# Side-chain changes in a nanobody directed at an alphaproteobacterial aldolase

The target is a protein from Alphaproteobacteria annotated as 2,4-dihydroxyhept-2-ene-1,7-dioic acid aldolase, possibly a single domain of it. The site is mostly helical, with a little strand and loop, and mixes histidines with charged, polar and hydrophobic side chains.

Target sequence: MNRLITRGAVTTPTASRYLTQLCKHFAHKIPVEYGANSGRADFPGGSCHFDADDATLSLRLEADSEQSLQHIKAVVEDHLVRFGWRESLNITWESR

Starting nanobody (VHH, 118 residues): EVQLVESGGGLVQPGGSLRLSCAASGFTLSDYYMSWVRQAPGKGLEWIGRIYWKGTTFYNPSLKSLVTISRDNSKNTLYLQMNSLRAEDTATYYCARDGELTPDFDYWGQGTTVTVSS

Structure prediction before any mutation:
């Protein structure tokens, strides 16, 4: 499979709230399935999987190209930073 | 009323540089993803690049070394800097308001024509 994968994490006490906010927003435009602590959003050219616990929002991106991977990263970063503006959130992405 | 007006096109010699402008009105430019797109005579549309909310830019890999997208939020204006221009860069250049999750251009400018010729 020519799939590119990267993982990210955000430390926050309100991970489930951000997961819900992201998924609700994305569902207006793309296919999304989610519950309180897990979700999946299907972007053109890839997907983002979300997992939330009491301290961490975990992200797993899959994409069919570097261009698609960078797009999904940029979109998720933009939205999370805007939703969490009061917390100064930072996403730590794995190096590949 | 949402409007996008491109300017700065014209005749330029091979190897030259040109900066195109896209003046936006009716919306705040930094609240949207914006793209530059071009269409050479008799050809389809070719995506050049996109600028995201925080100013991150991504480019078509085949054009990445030739172009730079920037914006001036105080002037609500998007820019495309093009360098080392070749005859194959002759095209009409458009700015477009882009969808945030999917490539979904809802407003386009009229375009500005760049001709690269000796």
């Amino acid at each position: 499979m020519n799939r590119l994968i990267t993982r990210g994490a955000v430390t926050t006490p309100t991970a489930s709230r951000y997961l819900t906010q992201l998924c609700k927003h994305f569902a207006h435009k793309i296919p999304v399935e989610y519950g309180a602590n897990s979700g999946r959003a299907d972007f053109p050219g890839g997907s983002c999987h979300f997992d939330a616990d009491d301290a961490t929002l975990s992200l797993r991106l899959e994409a069919d190209s570097e261009q698609s991977l960078q797009h999904i990263k940029a979109v998720v970063e933009d939205h999370l930073v805007r939703f969490g503006w009061r917390e100064s959130l930072n996403i730590t992405w794995e190096s590949r | 009323e949402v409007q996008l007006v491109e300017s700065g096109g014209g005749l330029v010699q091979p190897g030259g540089s040109l900066r195109l402008s896209c003046a936006a009105s009716g919306f705040t430019l930094s609240d949207y993803y914006m793209s530059w797109v071009r269409q050479a005579p008799g050809k389809g549309l070719e995506w050049i690049g996109r600028i995201y909310w925080k100013g991150t830019t991504f480019y078509n890999p085949s054009l990445k070394s030739l172009v730079t997208i920037s914006r001036d939020n105080s002037k609500n204006t998007l820019y495309l800097q093009m360098n080392s221009l070749r005859a194959e860069d002759t095209a009409t250049y458009y700015c477009a308001r882009d969808g945030e999750l999917t490539p979904d251009f809802d407003y386009w400018g009229q375009g500005t024509t760049v001709t690269v010729s000796s």

All structures and outcomes here are model predictions rather than experimental findings. Numbering is sequential along each chain and follows no antibody scheme. Each variant changes the binder and is compared with its parent, the best design up to that point.

## Y33F

In CDR1, Tyr33 lies against target Val75 and Asp78 and hydrogen-bonds to the latter. With phenylalanine there, predicted affinity falls sharply, and the binder cannot be placed with confidence. Only the hydroxyl is removed, which suggests that its bond to Asp78 matters greatly.

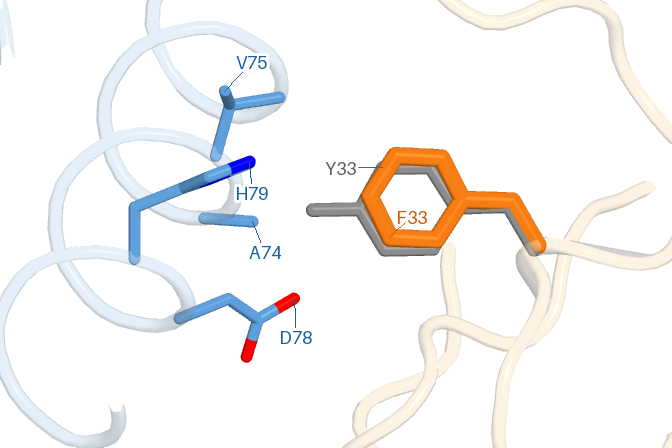
Y33F laid onto the parent's pose, with the old side chain gray, the new one orange and target residues, including Val75 and Asp78, blue. Dashes in these pictures mark polar contacts in a single prediction; the text goes by what most predictions agree on, which may be fewer bonds.

## D31Y/F58T

Binder Asp31, which forms a salt bridge with target Arg82, becomes tyrosine, and Phe58, which rests on target Gln70, becomes threonine. Predicted binding is about the same, and the parent stays. Tyr31 has no stable contact and Thr58 only grazes Gln70, while the backbone of binder Leu101 gains a hydrogen bond to target His71. The lost contacts may be minor, or the new bond may offset them.

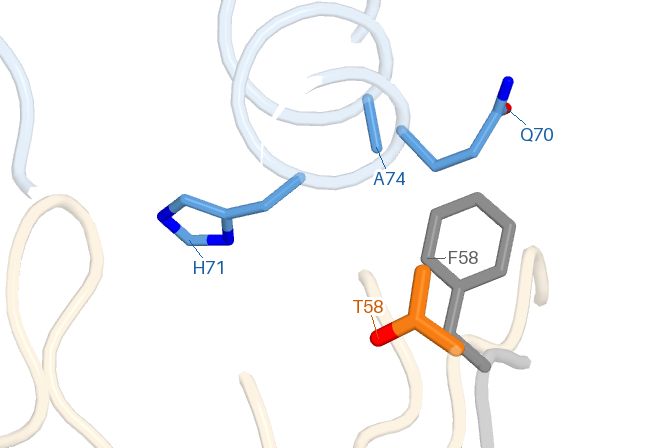
F58T beside target Gln70, His71 and Ala74.

## K54R/L101I

Arginine replaces Lys54, the CDR2 partner of target Glu77, and isoleucine replaces Leu101, which reaches from CDR3 to target Phe26, Lys29 and Ile30. Predicted binding is much stronger, and this variant becomes the parent.

Arg54 keeps the salt bridge to Glu77 and also lies against target Asp78 and Val81. Ile101 adds contact with target Phe43 and a backbone hydrogen bond to His71. The broad guanidinium group and the differently branched chain may both fit better, but their contributions cannot be separated.

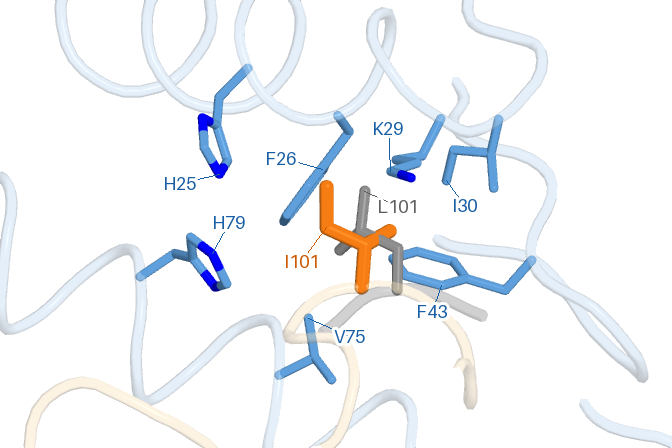
L101I among target Phe26, Lys29, Ile30 and Phe43.

## R50K/W53Q

In CDR2, Arg50, which only brushes target His71, becomes lysine. Trp53, which covers target Asp78, His79 and Arg82 and bonds to Asp78 through its backbone, becomes glutamine. By the model, the variant is far less likely to bind. No reliable pose emerges; loss of the large indole surface is a plausible cause, although R50K may contribute.

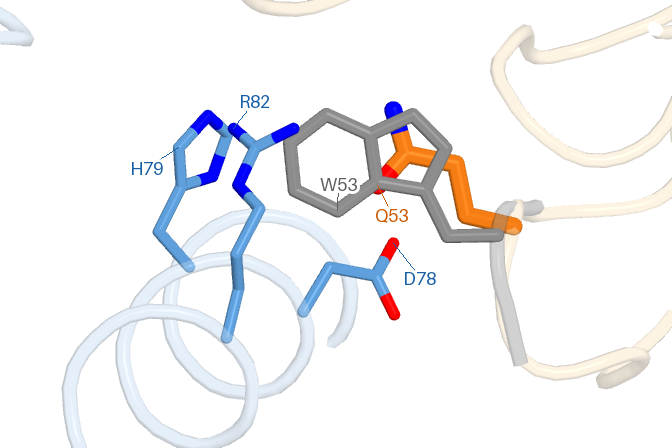
W53Q near target Asp78, His79 and Arg82.

## E100D

Glu100 of CDR3 hydrogen-bonds to target His25 and His79 and rests against His79. When it is shortened to aspartate, predicted affinity rises, and the change is carried forward. Asp100 makes the same contacts, so these do not explain the gain. Perhaps the shorter chain loses less freedom on binding.

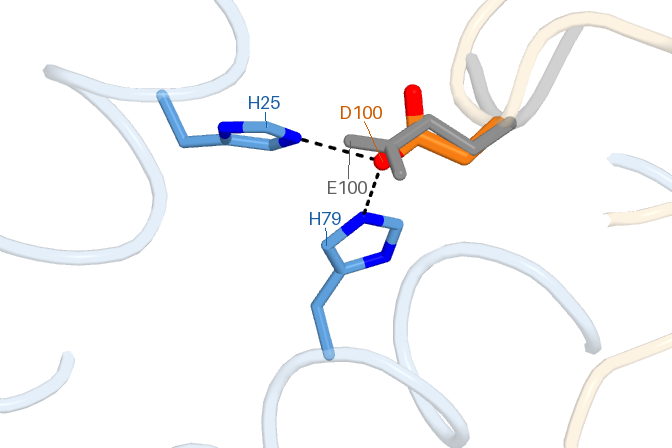
E100D with target His25 and His79.

## D100Q

The new Asp100, bonded to both target histidines, is exchanged for glutamine. Predicted binding is weaker. Gln100 loses both hydrogen bonds and only skims target Val75 and His79. Since the similarly sized glutamate makes those bonds, the missing carboxylate is a likelier cause than length.

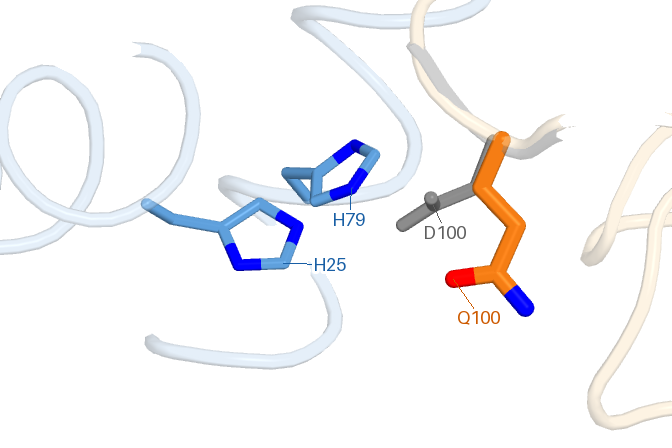
D100Q beside target His25 and His79.

## W53L

Leucine takes the place of binder Trp53 over target Asp78, His79 and Arg82. Predicted affinity falls. Leu53 retains the packing and backbone bond with Asp78 but no longer covers the other two, and binder Arg54 loses its salt bridge to target Glu77. The indole appears to span this surface and may also help position its neighbour.

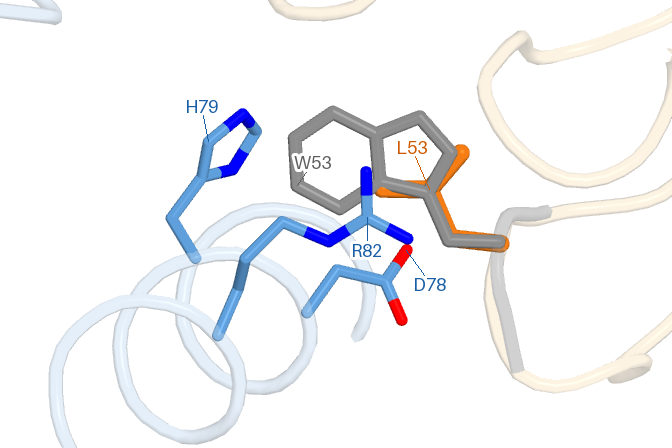
W53L with target Asp78, His79 and Arg82.

## Y52R/F58Y

Binder Tyr52, which hydrogen-bonds to target His71 and lies against it and Ala74, becomes arginine, while Phe58, on target Gln70, becomes tyrosine. Predicted binding is far weaker, with no trustworthy pose. A flexible cation may be a poor substitute for the ring at 52, though neither change is tested alone.

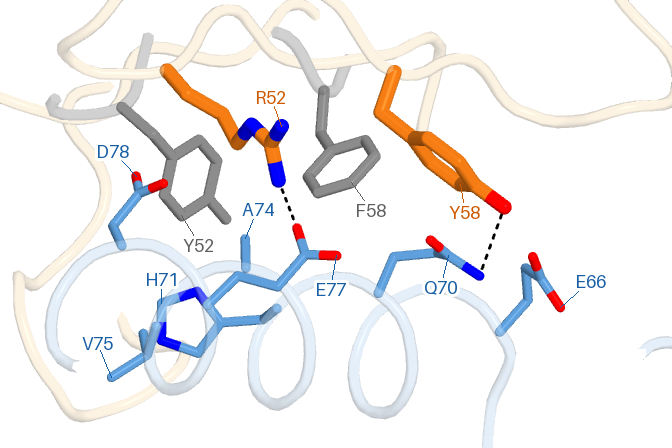
Y52R/F58Y near target Gln70, His71 and Ala74.

## S30G/F58I

Glycine replaces binder Ser30, which scarcely reaches target Arg82, and isoleucine replaces Phe58 on target Gln70. The model rates this variant more likely to bind, making it the new parent. Gly30 has no lasting contact, Ile58 meets target His71 as well as Gln70, and framework Trp47 regains its starting contact with target Gln67. The compact branched chain may let this edge settle closer, although glycine could also act through the shape of CDR1.

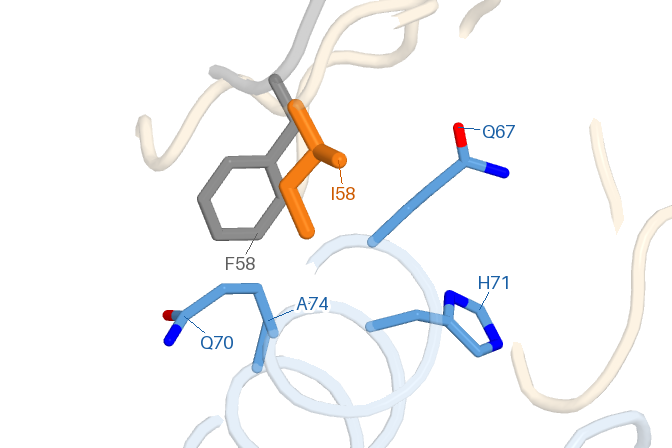
F58I beside target Gln67, Gln70 and His71.

## Y33L

Binder Tyr33, still on target Val75 and bonded to Asp78, is changed to leucine. There is a large fall in predicted affinity, and the model finds no convincing placement. Hydrophobic bulk evidently cannot stand in for the ring and its hydroxyl.

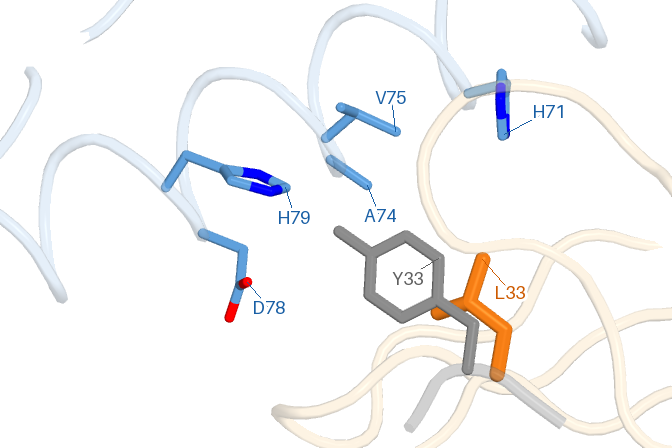
Y33L near target Ala74, Val75 and Asp78.

## Y33N

Asparagine replaces the same tyrosine at target Val75 and Asp78. Predicted binding is much weaker. Asn33 hardly reaches Asp78, and binder Trp53 loses both its backbone bond to that residue and its contact with target His79. An amide can donate a hydrogen bond, but this one is probably too short.

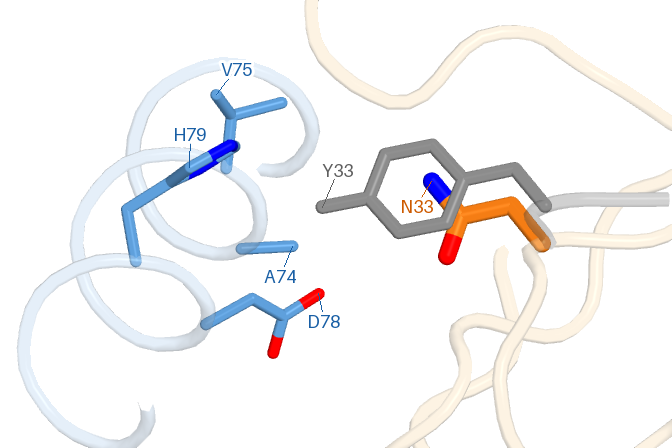
Y33N with target Val75, Asp78 and His79.

## Y52H/D104P

Histidine replaces binder Tyr52 at target His71 and Ala74, and proline replaces Asp104, which in the parent forms a salt bridge with target Lys29. By the model, binding becomes far less likely, and the pose is uncertain. Either change could be responsible: histidine lacks the reach of tyrosine, while proline removes a charge and constrains the CDR3 backbone.

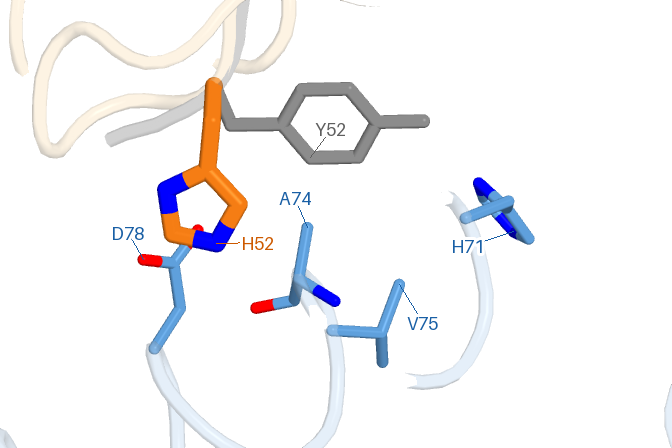
Y52H laid onto the parent's pose, near target His71 and Ala74.

## D100G

Glycine at binder position 100 removes the carboxylate that engages target His25 and His79. Predicted affinity drops steeply. Both hydrogen bonds disappear, as does the contact of binder Ile101 with His25. Gly100 and Arg54 gain backbone bonds to target His71 and Asp78, respectively, and Tyr52 and Ile101 gain contacts with target Val75 and Phe43. These additions apparently cannot replace the bonds to the histidine pair, and glycine may also loosen the loop.

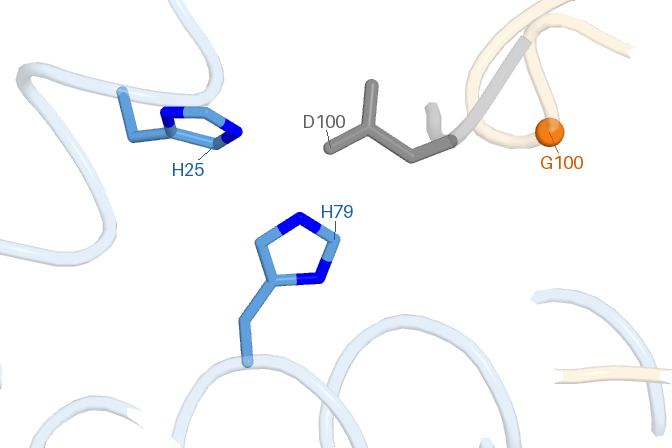
D100G with target His25 and His79.

## R54N/T56E

Binder Arg54, paired with target Glu77 and lying on Asp78 and Val81, becomes asparagine. Thr56, in marginal contact with target Ala74, becomes glutamate. Predicted binding weakens greatly, and no dependable pose remains. Removing a positive charge and adding a negative one probably suits this acidic stretch of helix poorly.

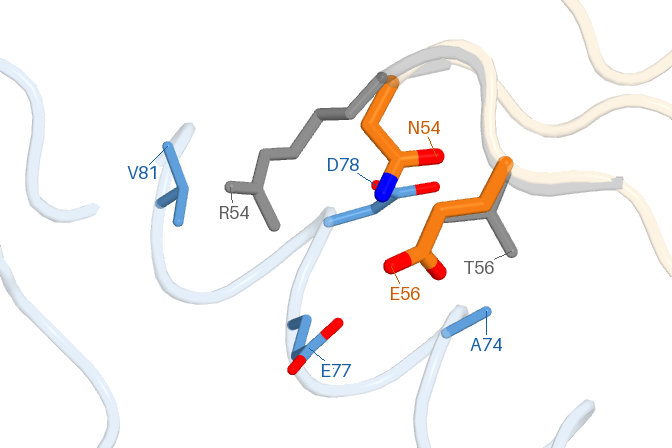
R54N/T56E laid onto the parent's pose, with target Ala74, Glu77, Asp78 and Val81.

## D31E/R50L

In this parent, binder Asp31 and Arg50 only graze target Arg82 and His71, respectively. With glutamate and leucine in their places, the model finds binding much less likely and cannot settle on a pose. Such faint contacts do not explain the result. Both variants that alter Arg50 fare badly, hinting at a structural role, but each carries a second change.

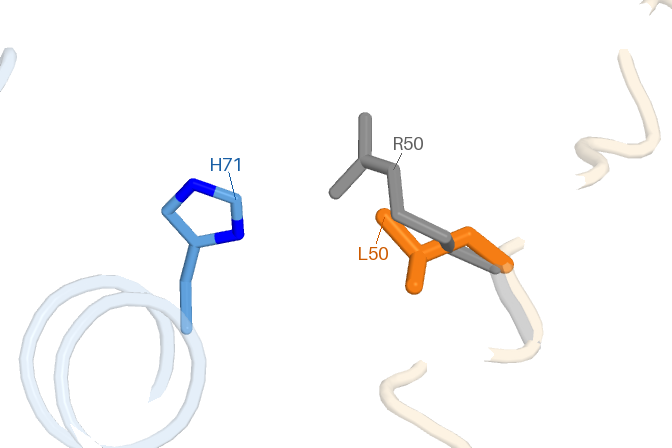
R50L laid onto the parent's pose, beside target His71.

## G99D/F105Y

Gly99 and Phe105 of CDR3, neither in consistent contact with the target, become aspartate and tyrosine. Predicted affinity is essentially unchanged, and the parent is retained. Asp99 lies against target Lys29 and forms a salt bridge with it, while Tyr105 finds no partner. The bridge may add little because the parent already pairs that lysine with Asp104.

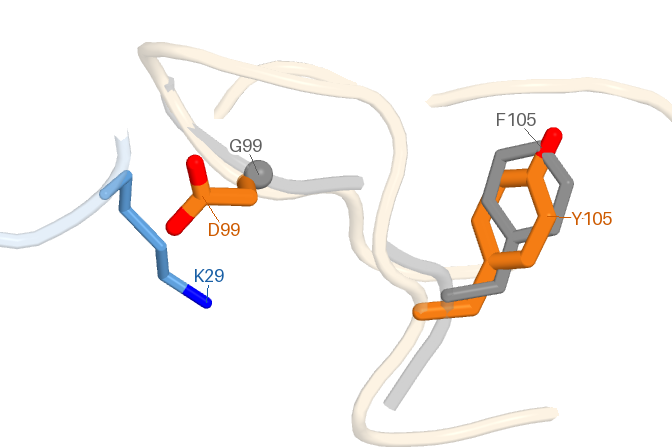
G99D/F105Y with target Lys29.

## Y33R/R54F

Arginine replaces binder Tyr33 at target Val75 and Asp78, and phenylalanine replaces Arg54 at target Glu77, Asp78 and Val81. Predicted binding is far weaker.

Arg33 contacts target Ala74, Val75 and Asp78, forming a salt bridge with the last, while Phe54 keeps only Val81. Binder Tyr52 leaves target His71 to bond with Glu77, and Trp53 loses its backbone bond to target Asp78. Although binder Arg50 and Trp53 pick up contacts with target Ala74 and Val81, the rearranged CDR2 seems to lose more than it gains.

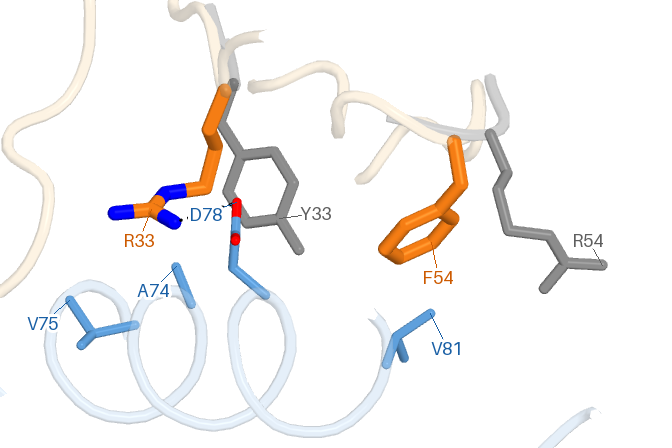
Y33R/R54F with the parent laid onto the new pose, near target Val75, Asp78 and Val81.

## The combined design: S30G/K54R/F58I/E100D/L101I

The best design is the one reached with S30G/F58I, which also carries K54R/L101I and E100D. Its predicted binding is far stronger than that of the start, and its interface is modelled with confidence.

Final sequence: EVQLVESGGGLVQPGGSLRLSCAASGFTLGDYYMSWVRQAPGKGLEWIGRIYWRGTTIYNPSLKSLVTISRDNSKNTLYLQMNSLRAEDTATYYCARDGDITPDFDYWGQGTTVTVSS

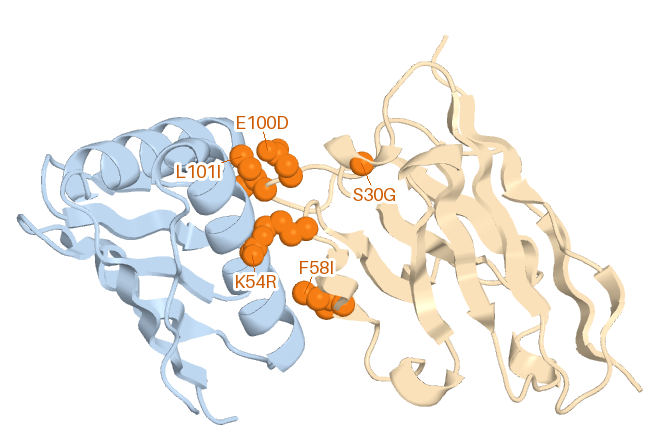
The final complex, with the target pale blue, the binder pale orange and side chains that differ from the start as orange spheres.

The predictions favor a binder built around the target helix bearing Asp78. Tyr33 supplies a ring and a hydroxyl to that residue, and Trp53 spreads a large aromatic surface over target His79 and Arg82. Paired changes, which are less conclusive, support tyrosine at 52 against target His71, arginine at 54 opposite Glu77, and isoleucine at 58 on Gln70. In CDR3, the model prefers a short carboxylate at 100, bonded to target His25 and His79. Beside it, the best design has a branched hydrophobic residue at 101 against target Phe26 and Ile30, and an acid at 104 facing Lys29.

The predictions argue against replacing Tyr33, shrinking Trp53 or removing the charge at 100. More tentatively, they disfavor making CDR2 more acidic, replacing Arg50 or placing proline at 104. An added salt bridge does not by itself ensure stronger predicted binding, particularly when it comes at the cost of the contacts around target His71 and Asp78.